The target is a DUF6329 domain-containing protein from Bacillota, and the sequence used here may be just one domain of it.

Target sequence: MGSISLEDFAQAEITAVKFSSPYLDGLLPLDTITVEDANTLALCLQEMEQEDGELMKFCAVLEVEQPGAFTEAVSIAMDRDDYELVPEDMDEYGKQVLRRTGADDEVIDTIDGYMDFSRLGEDSMAEDGVRRTEFGLARRLSKPFPPAPEIGQAMM

The starting design is an 80-residue minibinder: NSSKVINYILAPIKLKGKPFRAIFLGGEIISFEPIPEDKEEKEIEEFISNLPSKEELKELIKKAPENQKEFLELLKKLKQ

Modelled complex:
Amino acid sequence: MGSISLEDFAQAEITAVKFSSPYLDGLLPLDTITVEDANTLALCLQEMEQEDGELMKFCAVLEVEQPGAFTEAVSIAMDRDDYELVPEDMDEYGKQVLRRTGADDEVIDTIDGYMDFSRLGEDSMAEDGVRRTEFGLARRLSKPFPPAPEIGQAMM
Amino acid sequence: NSSKVINYILAPIKLKGKPFRAIFLGGEIISFEPIPEDKEEKEIEEFISNLPSKEELKELIKKAPENQKEFLELLKKLKQ
Repeated sequence: MGSISLEDFAQAEITAVKFSSPYLDGLLPLDTITVEDANTLALCLQEMEQEDGELMKFCAVLEVEQPGAFTEAVSIAMDRDDYELVPEDMDEYGKQVLRRTGADDEVIDTIDGYMDFSRLGEDSMAEDGVRRTEFGLARRLSKPFPPAPEIGQAMM
Repeated sequence: NSSKVINYILAPIKLKGKPFRAIFLGGEIISFEPIPEDKEEKEIEEFISNLPSKEELKELIKKAPENQKEFLELLKKLKQ
């Protein structure tokens, strides 16, 4: 019988995974997967369950980033606070954009009805790099996502 | 409450040509079982793919510290 070391276990590779959550199916590259990365991802997934919307945010970001390796997907999970879901309601997004400048809820309530928050939200989408995905609208805080490819324009 | 969603990862792991079924939850391996090699390919595939029931998962979580100790002892035996 051959011997197996703890180093062999730490360096073992995984070529197939099944997630208990079906939303993750097809979103992660299943190239060379280490035990360490699988374990780290499972920790991140548990942390995401503690806050509403975190798993959907992760799925949306994976759709946009399309990481080329499993370890890159794990890095995204670890750095998930660099991303946020954007509300589909552009009136609500416009209010969020204004809050970024320091406006509190009292200010927003005071000018509600005088400002077109929906227009502000829509105008802010391109500058903020907001991307539409199957799981919602997502943006990256540190560096806005680049614009989506214009393939549809070329085909019309 | 029973509405809590538990996210875990089930994966086959090959260690020096010997296959094992592992379940990762919350930064721990909570299950690590040899995959029977004397079974047909379909039976092995089903074993690898079969998610535990909620009751089975609760039992695995309760046994996780003991399972990890038994796993380490298994590794020591396999090293001999």

The site takes in the target's N-terminal segment, including D8 and F9, a strand from E13 to F19 followed by S20, and a helical surface from V35 to E49. All structures and binding effects described here come from computation, and none should be taken as a laboratory result.

Each variant is made by editing the reference, meaning the best binder so far, and is compared with it. The starting design is the first reference.

What happens with L to V at position 10, in the binder's first strand, together with L to Y at position 25, in its second?

Prediction: The variant is expected to be a stronger binder. V10 keeps the backbone hydrogen bond to target K18. Where L25 only grazes target A42 and Q46, Y25 rests against Q46 and hydrogen-bonds to E49, while binder N7 shifts its hydrogen bond from target E49 to the L45 backbone. Valine suits strands and tyrosine suits a polar patch, so either edit may help. Both are carried forward.

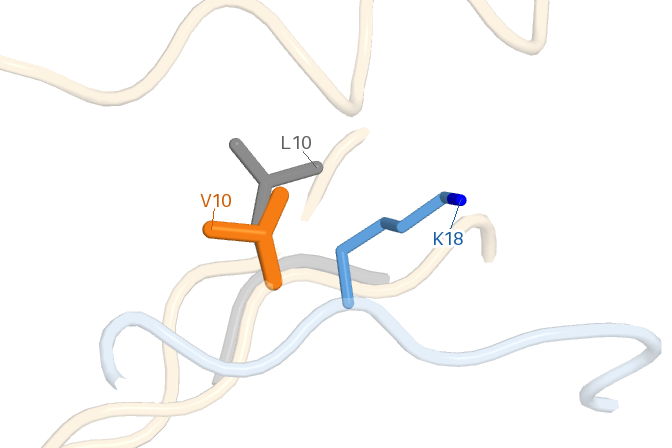
L to V at position 10 beside target K18, with the old side chain gray, the new one orange and the target residue blue. These views use one predicted model apiece and draw its polar contacts as dashes; a bond that most other predictions lack is treated as absent in the text.

How does the binder fare with E to F at position 28, in its third strand, and L to I at position 75, in its second helix?

Prediction: Computed binding stays about level, and the reference stands. F28 keeps the backbone hydrogen bond to target N39 and adds contact with M1. I75 still meets target F9 but no longer D8, so small gains and losses may cancel.

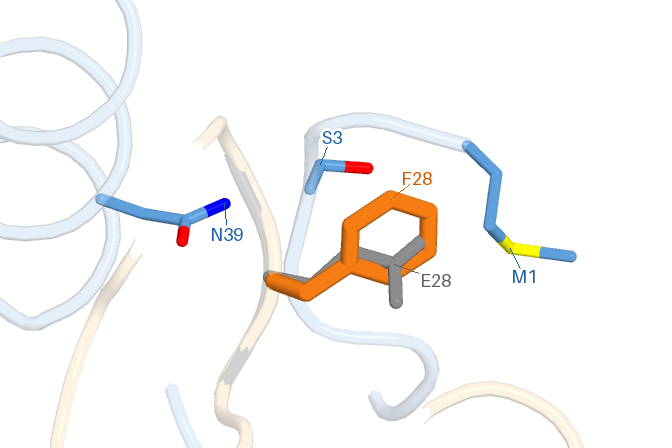
E to F at position 28, with target M1, S3 and N39.

What does L to F at position 15, in the first strand, do?

Prediction: Little change in binding is expected, and the edit is not kept. Leucine lies against target F9 and A12, whereas phenylalanine lies against D8 and F9. The ring seems to trade one contact for another.

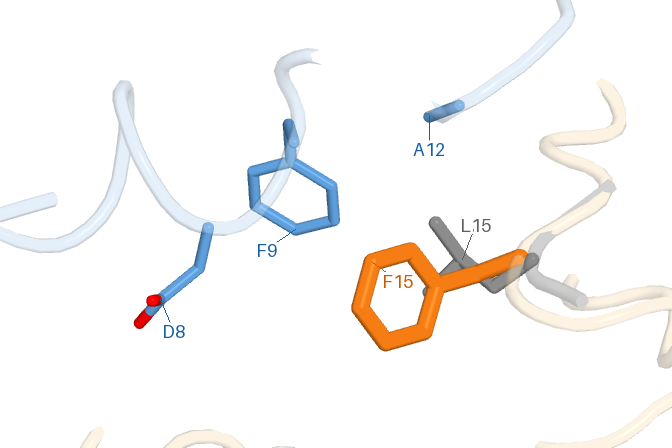
L to F at position 15, near target D8, F9 and A12.

What follows from P to A at position 12, in the same strand?

Prediction: Computed binding goes up sharply, and this variant becomes the reference. Both residues touch target A16, but alanine also forms backbone hydrogen bonds with target T15 and A16. Proline has no amide hydrogen to donate and restricts the backbone, so replacing it probably lets the binder and target strands pair more fully. Binder I48 also gains contact with target A16 and V17.

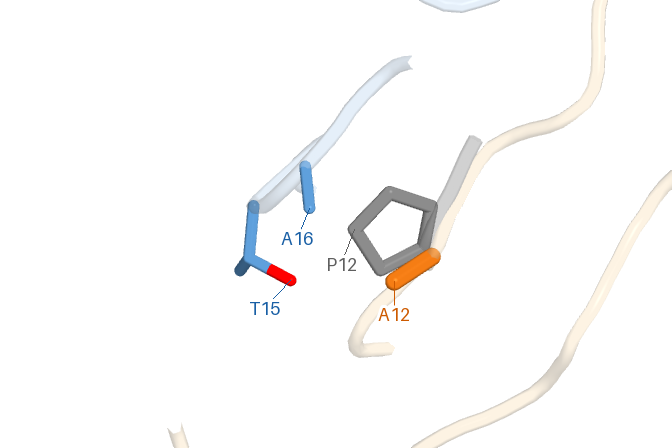
P to A at position 12, with target T15 and A16.

What is the effect of L to F at position 15 combined with I to V at position 23, in the second strand?

Prediction: This variant is expected to be a weaker binder and is set aside. F15 meets target F9 and A12 just as leucine does, and neither residue at position 23 has a lasting target contact. Binder A12 loses its packing against target A16. The smaller valine may loosen the binder's core, though neither edit is isolated on this reference.

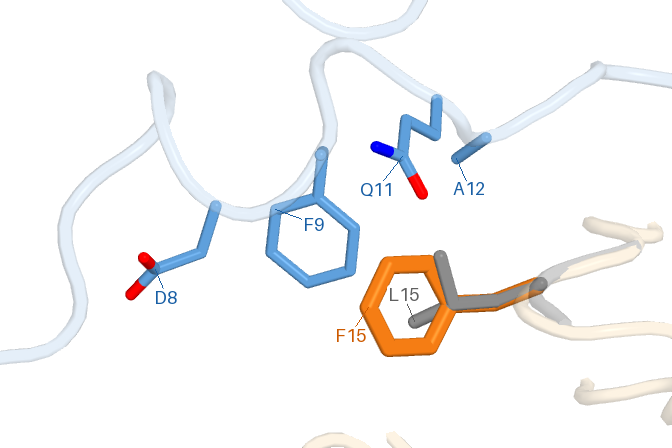
L to F at position 15, among target D8, F9, Q11 and A12.

How does I to V at position 44, in the first helix, affect binding?

Prediction: Computed binding goes down, so isoleucine stays. Neither side chain engages the target consistently, although binder I29 and K79 lose their packing against target M1 and D8, respectively. Direct contacts do not explain the result, and an effect on the binder's own fold is one possibility.

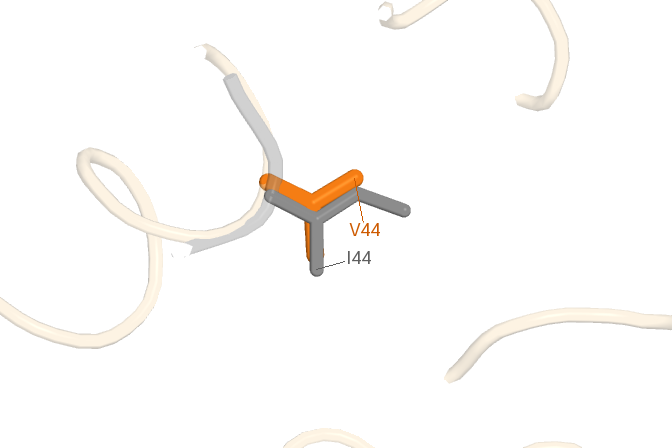
I to V at position 44, with no target residue close enough to draw.

What comes of K to R at position 4, in the N-terminal loop, plus I to L at position 48, in the first helix?

Prediction: A weaker binder is expected, and neither edit is kept. The salt bridge from K4 to target E49 disappears with arginine. L48 touches target A16 but, unlike isoleucine, misses V17. Either loss could matter, and this variant alone cannot separate them.

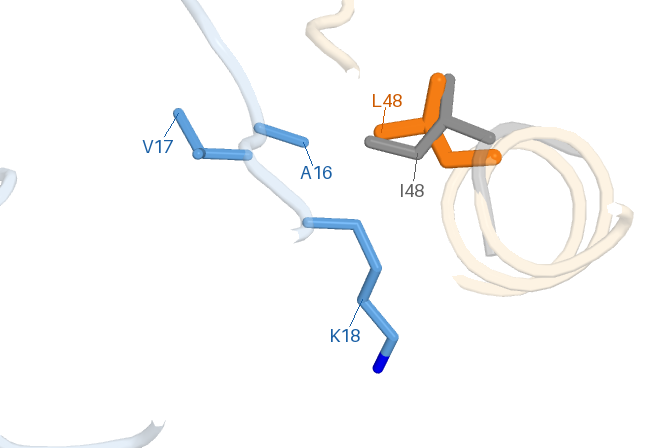
I to L at position 48, with target A16, V17 and K18.

What about L to A at position 72, in the second helix?

Prediction: Computed binding is essentially unchanged, and so the reference remains. Leucine only brushes target S3 and I4, while alanine sits against G2 and S3. Binder I29 and Q68 also change partners along the target's N-terminus, which suggests that this segment can settle in several comparable ways.

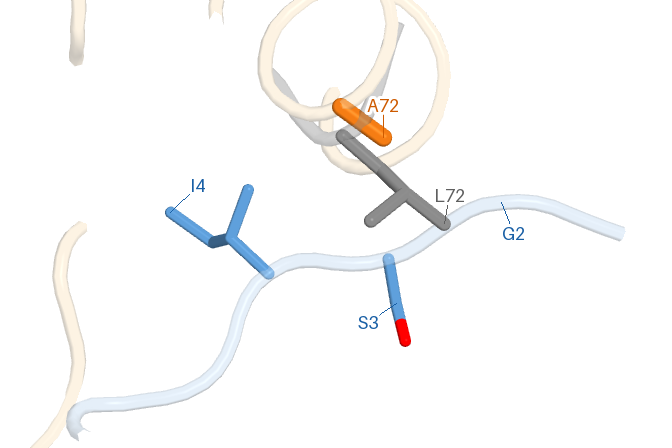
L to A at position 72, beside target G2, S3 and I4.

What does V to L at position 10, restoring the starting residue, do?

Prediction: Computed binding goes down, and valine is retained. Leucine keeps the backbone hydrogen bond to target K18 and even adds packing there, but binder L51 loses its own contact with that lysine. Valine's β-branched side chain may better support the extended backbone needed for strand pairing.

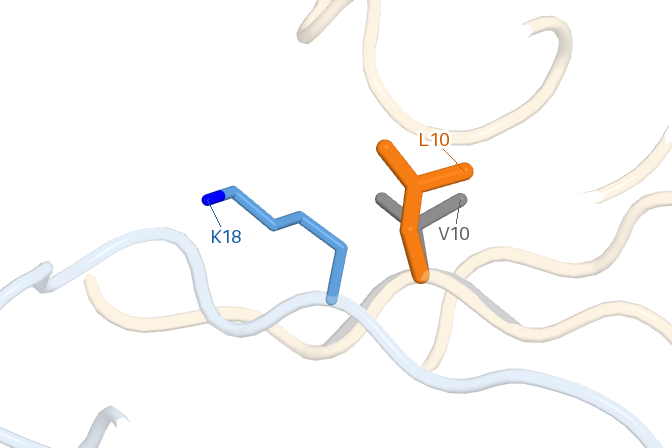
V to L at position 10, next to target K18.

How does K to R at position 4 fare by itself?

Prediction: The variant is expected to bind about as well as the reference, which stays. Arginine gives up lysine's packing and salt bridge with target E49, apparently at little cost. This points to the position 48 edit as the likelier cause of the earlier decline when the two were combined.

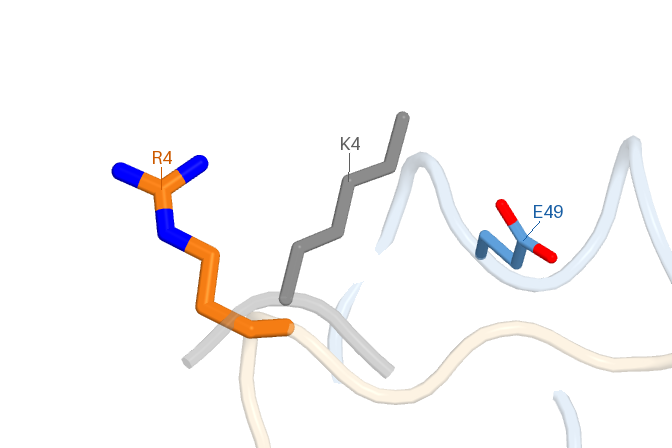
K to R at position 4, with target E49.

What results from D to E at position 38, in a binder loop?

Prediction: Computed binding holds steady, and the edit is not adopted. Neither residue makes a persistent contact with the target, and the charge is conserved. Some peripheral contacts disappear, including binder K79 against target D8, which suggests that they are dispensable.

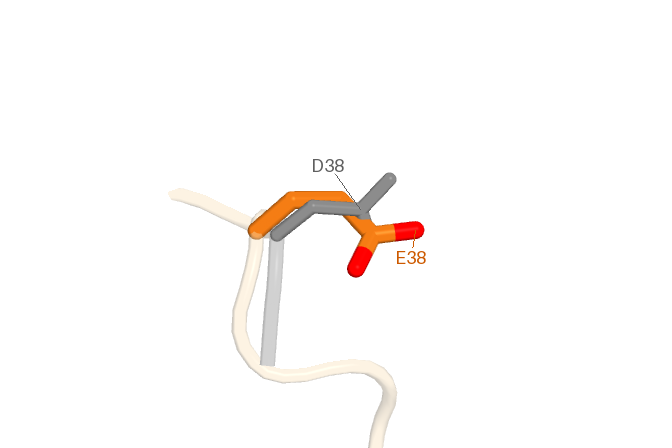
D to E at position 38, with no target residue near enough to show.

What happens with F to W at position 24 and Y to F at position 25, both in the second strand?

Prediction: A much weaker binder is expected, and the reference is kept. W24 retains contact with target V35, A38 and N39, reaches A42 and hydrogen-bonds to N39, but binder E28 loses its backbone bond to that asparagine. F25, lacking the hydroxyl, loses the hydrogen bond to target E49 and only skims Q46. Both the added bulk and the missing hydroxyl may contribute.

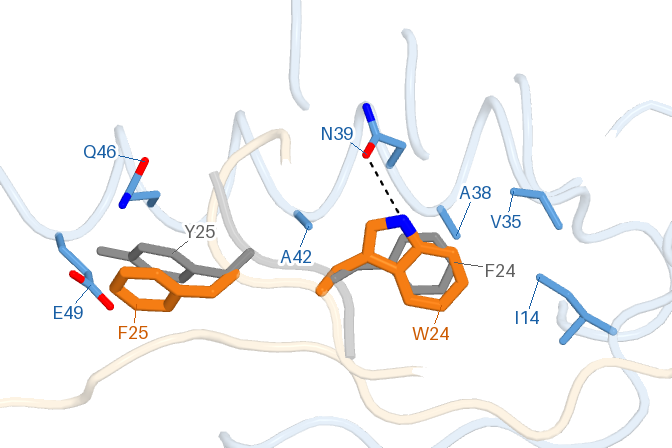
F to W at position 24 and Y to F at position 25, with target I14, V35, A38, N39, A42, Q46 and E49.

How does the binder respond to I to V at position 13, in the first strand, with F to Y at position 32, in the third?

Prediction: Computed binding goes down, and both edits are dropped. Position 13 exchanges target V35 for F9, while Y32 keeps target F9 and adds I4. Binder Y25 also loses its hydrogen bond to target E49. Valine may be too short to reach the target helix, but the tyrosine edit could share the responsibility.

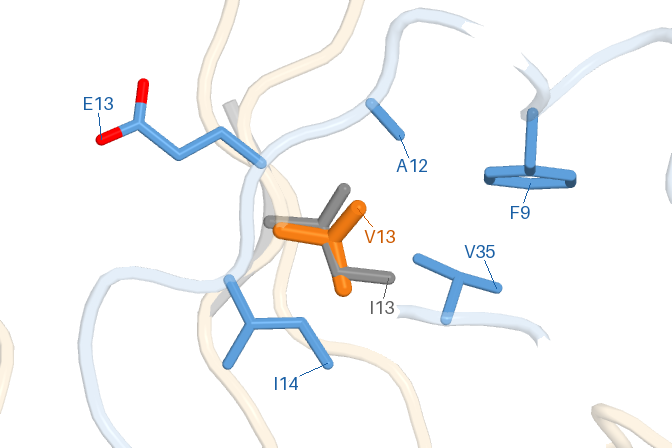
I to V at position 13, among target F9, A12, E13, I14 and V35.

What does P to M at position 19, in the second strand, do alongside L to A at position 72?

Prediction: Computed binding stays much the same, and neither edit is carried forward. Proline has no lasting target contact, whereas the longer methionine reaches target T15. Here A72, like leucine, only grazes target S3 and I4. Binder A11 and L75 pick up target I14 and I4, respectively, while binder L51 and K79 lose their packing against target K18 and D8, so the gains and losses may offset one another.

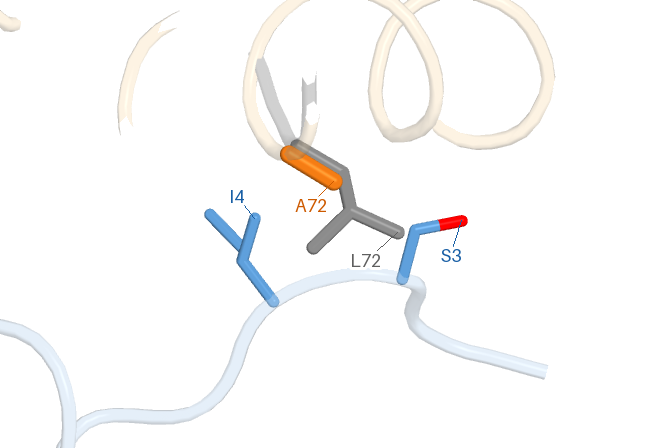
L to A at position 72, near target S3 and I4.

What is the effect of G to E at position 26, in the loop between the second and third strands?

Prediction: Computed binding goes down steeply, so glycine stays. Glycine makes only glancing contact with target A42, L43 and Q46. Glutamate presses against Q46, but the hydrogen bonds from binder N7 to the target L45 backbone and from binder Y25 to target E49 are lost. The turn probably needs glycine's small size or backbone freedom to lie close to the helix.

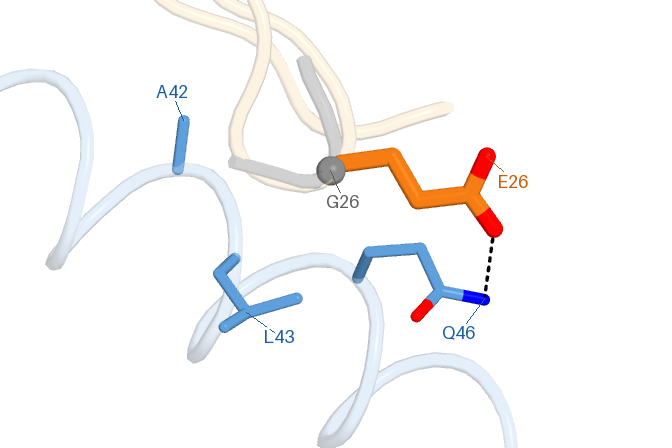
G to E at position 26, facing target A42, L43 and Q46.

What follows from I to L at position 6, in the N-terminal loop, and Y to V at position 25?

Prediction: This variant is expected to be a weaker binder and is not carried forward. L6 keeps the backbone hydrogen bond to target S20 and adds one to E49. V25 scarcely reaches target A42 and Q46 and cannot replace tyrosine's hydrogen bond to E49. That loss is a plausible cause, although the edits are not separated.

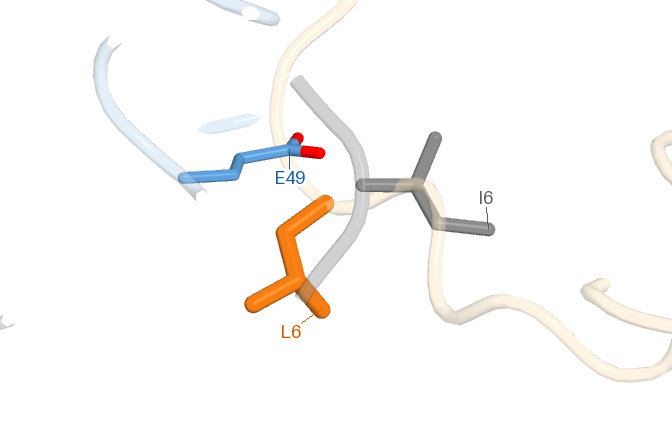
I to L at position 6, with target E49.

What comes of I to V at position 9 and V to A at position 10, both in the first strand?

Prediction: A far weaker binder is expected, and the reference stands. I9 nestles among target F19, L41, A42 and L45, whereas V9 reaches only F19 and A42. A10 keeps the backbone bond to target K18, but alanine favors strands less than valine does. An underfilled hydrophobic pocket and a less stable strand may both play a part.

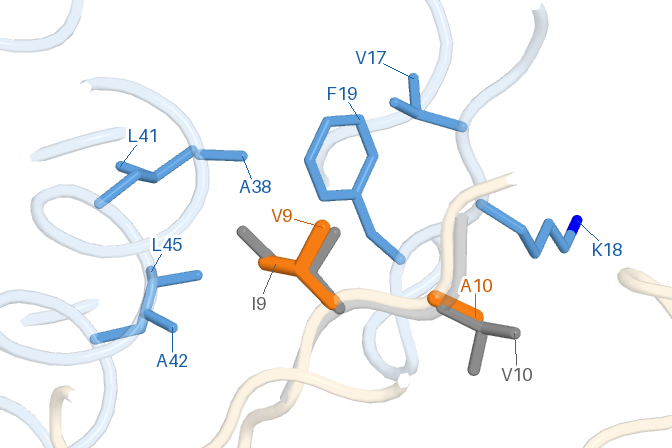
I to V at position 9 and V to A at position 10, with target V17, K18, F19, A38, L41, A42 and L45.

How does E to F at position 28 fare alone?

Prediction: Computed binding goes down, and glutamate is retained. The backbone hydrogen bond to target N39 persists, but here the ring gains no contact with target M1, and binder I29 loses its own. An exposed hydrophobic ring may be a liability. The earlier, neutral variant with this edit does reach M1, but it also has another edit and a different reference.

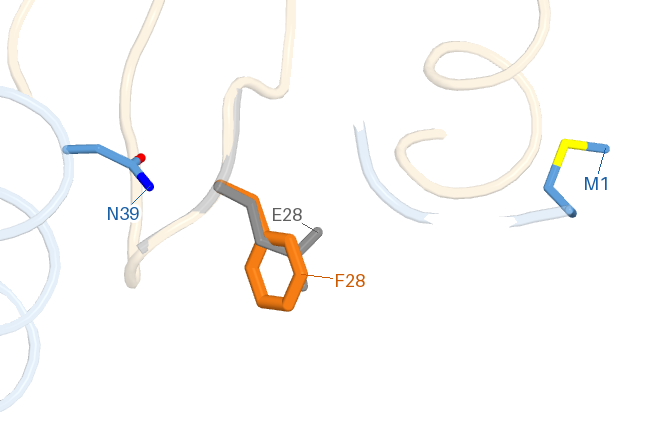
E to F at position 28, near target M1 and N39.

What happens when K to R at position 4 is combined with L to A at position 72?

Prediction: No real change in binding is expected, as with each edit alone, and the reference stays. R4 keeps the salt bridge to target E49 this time, though without lysine's packing. A72 again lies against target G2 and S3, replacing leucine's faint contact with S3 and I4.

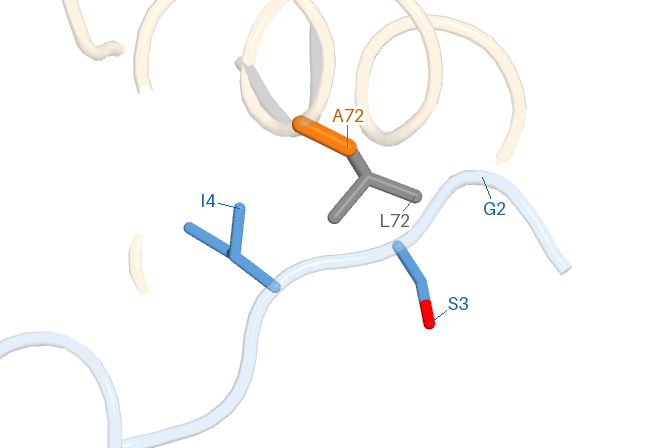
L to A at position 72, with target G2, S3 and I4.

The best design carries L to V at position 10, P to A at position 12 and L to Y at position 25. It is expected to be a much stronger binder than the starting design, and its interface is predicted with confidence.

Final sequence: NSSKVINYIVAAIKLKGKPFRAIFYGGEIISFEPIPEDKEEKEIEEFISNLPSKEELKELIKKAPENQKEFLELLKKLKQ

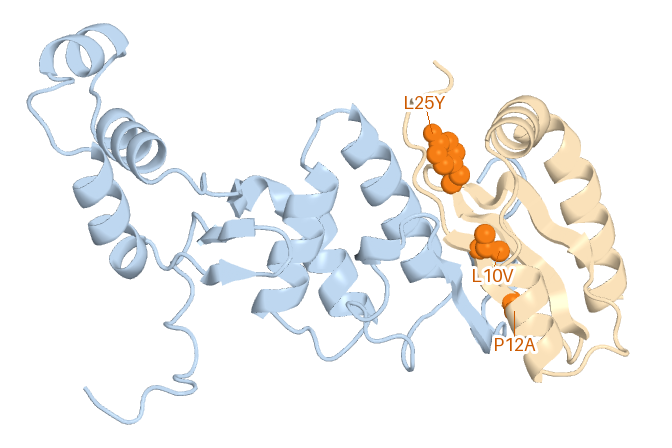
The whole final complex, with the target pale blue, the binder pale orange and the side chains that differ from the start as orange spheres.

Above all, the predictions favor a binder strand that pairs with the target's backbone from E13 to S20, through binder Y8, V10, A12 and K14. Position 12 does much better with alanine, whose backbone can donate a hydrogen bond, than with proline, and position 10 prefers valine to leucine. Hydrophobic side chains flank this pairing: binder I9 fills the pocket around target F19 and L45, binder I13 and F24 cover target V35, binder I48 meets target A16 and V17, and binder L15, I29 and F32 surround target F9. Along the target helix, the favored arrangement has tyrosine at position 25 reaching target Q46 and E49, glycine at position 26, and backbone hydrogen bonds from binder G27 and E28 to target N39.

The predictions argue against proline at position 12, glutamate at 26, phenylalanine at 28 and valine at 44. With less certainty, because the edits come in pairs, they also disfavor shortening binder I9, I13 or I23, enlarging F24, replacing Y25 with a nonpolar residue, or putting leucine at position 48. Rearranging contacts at the target's N-terminal tip brings no computed gain.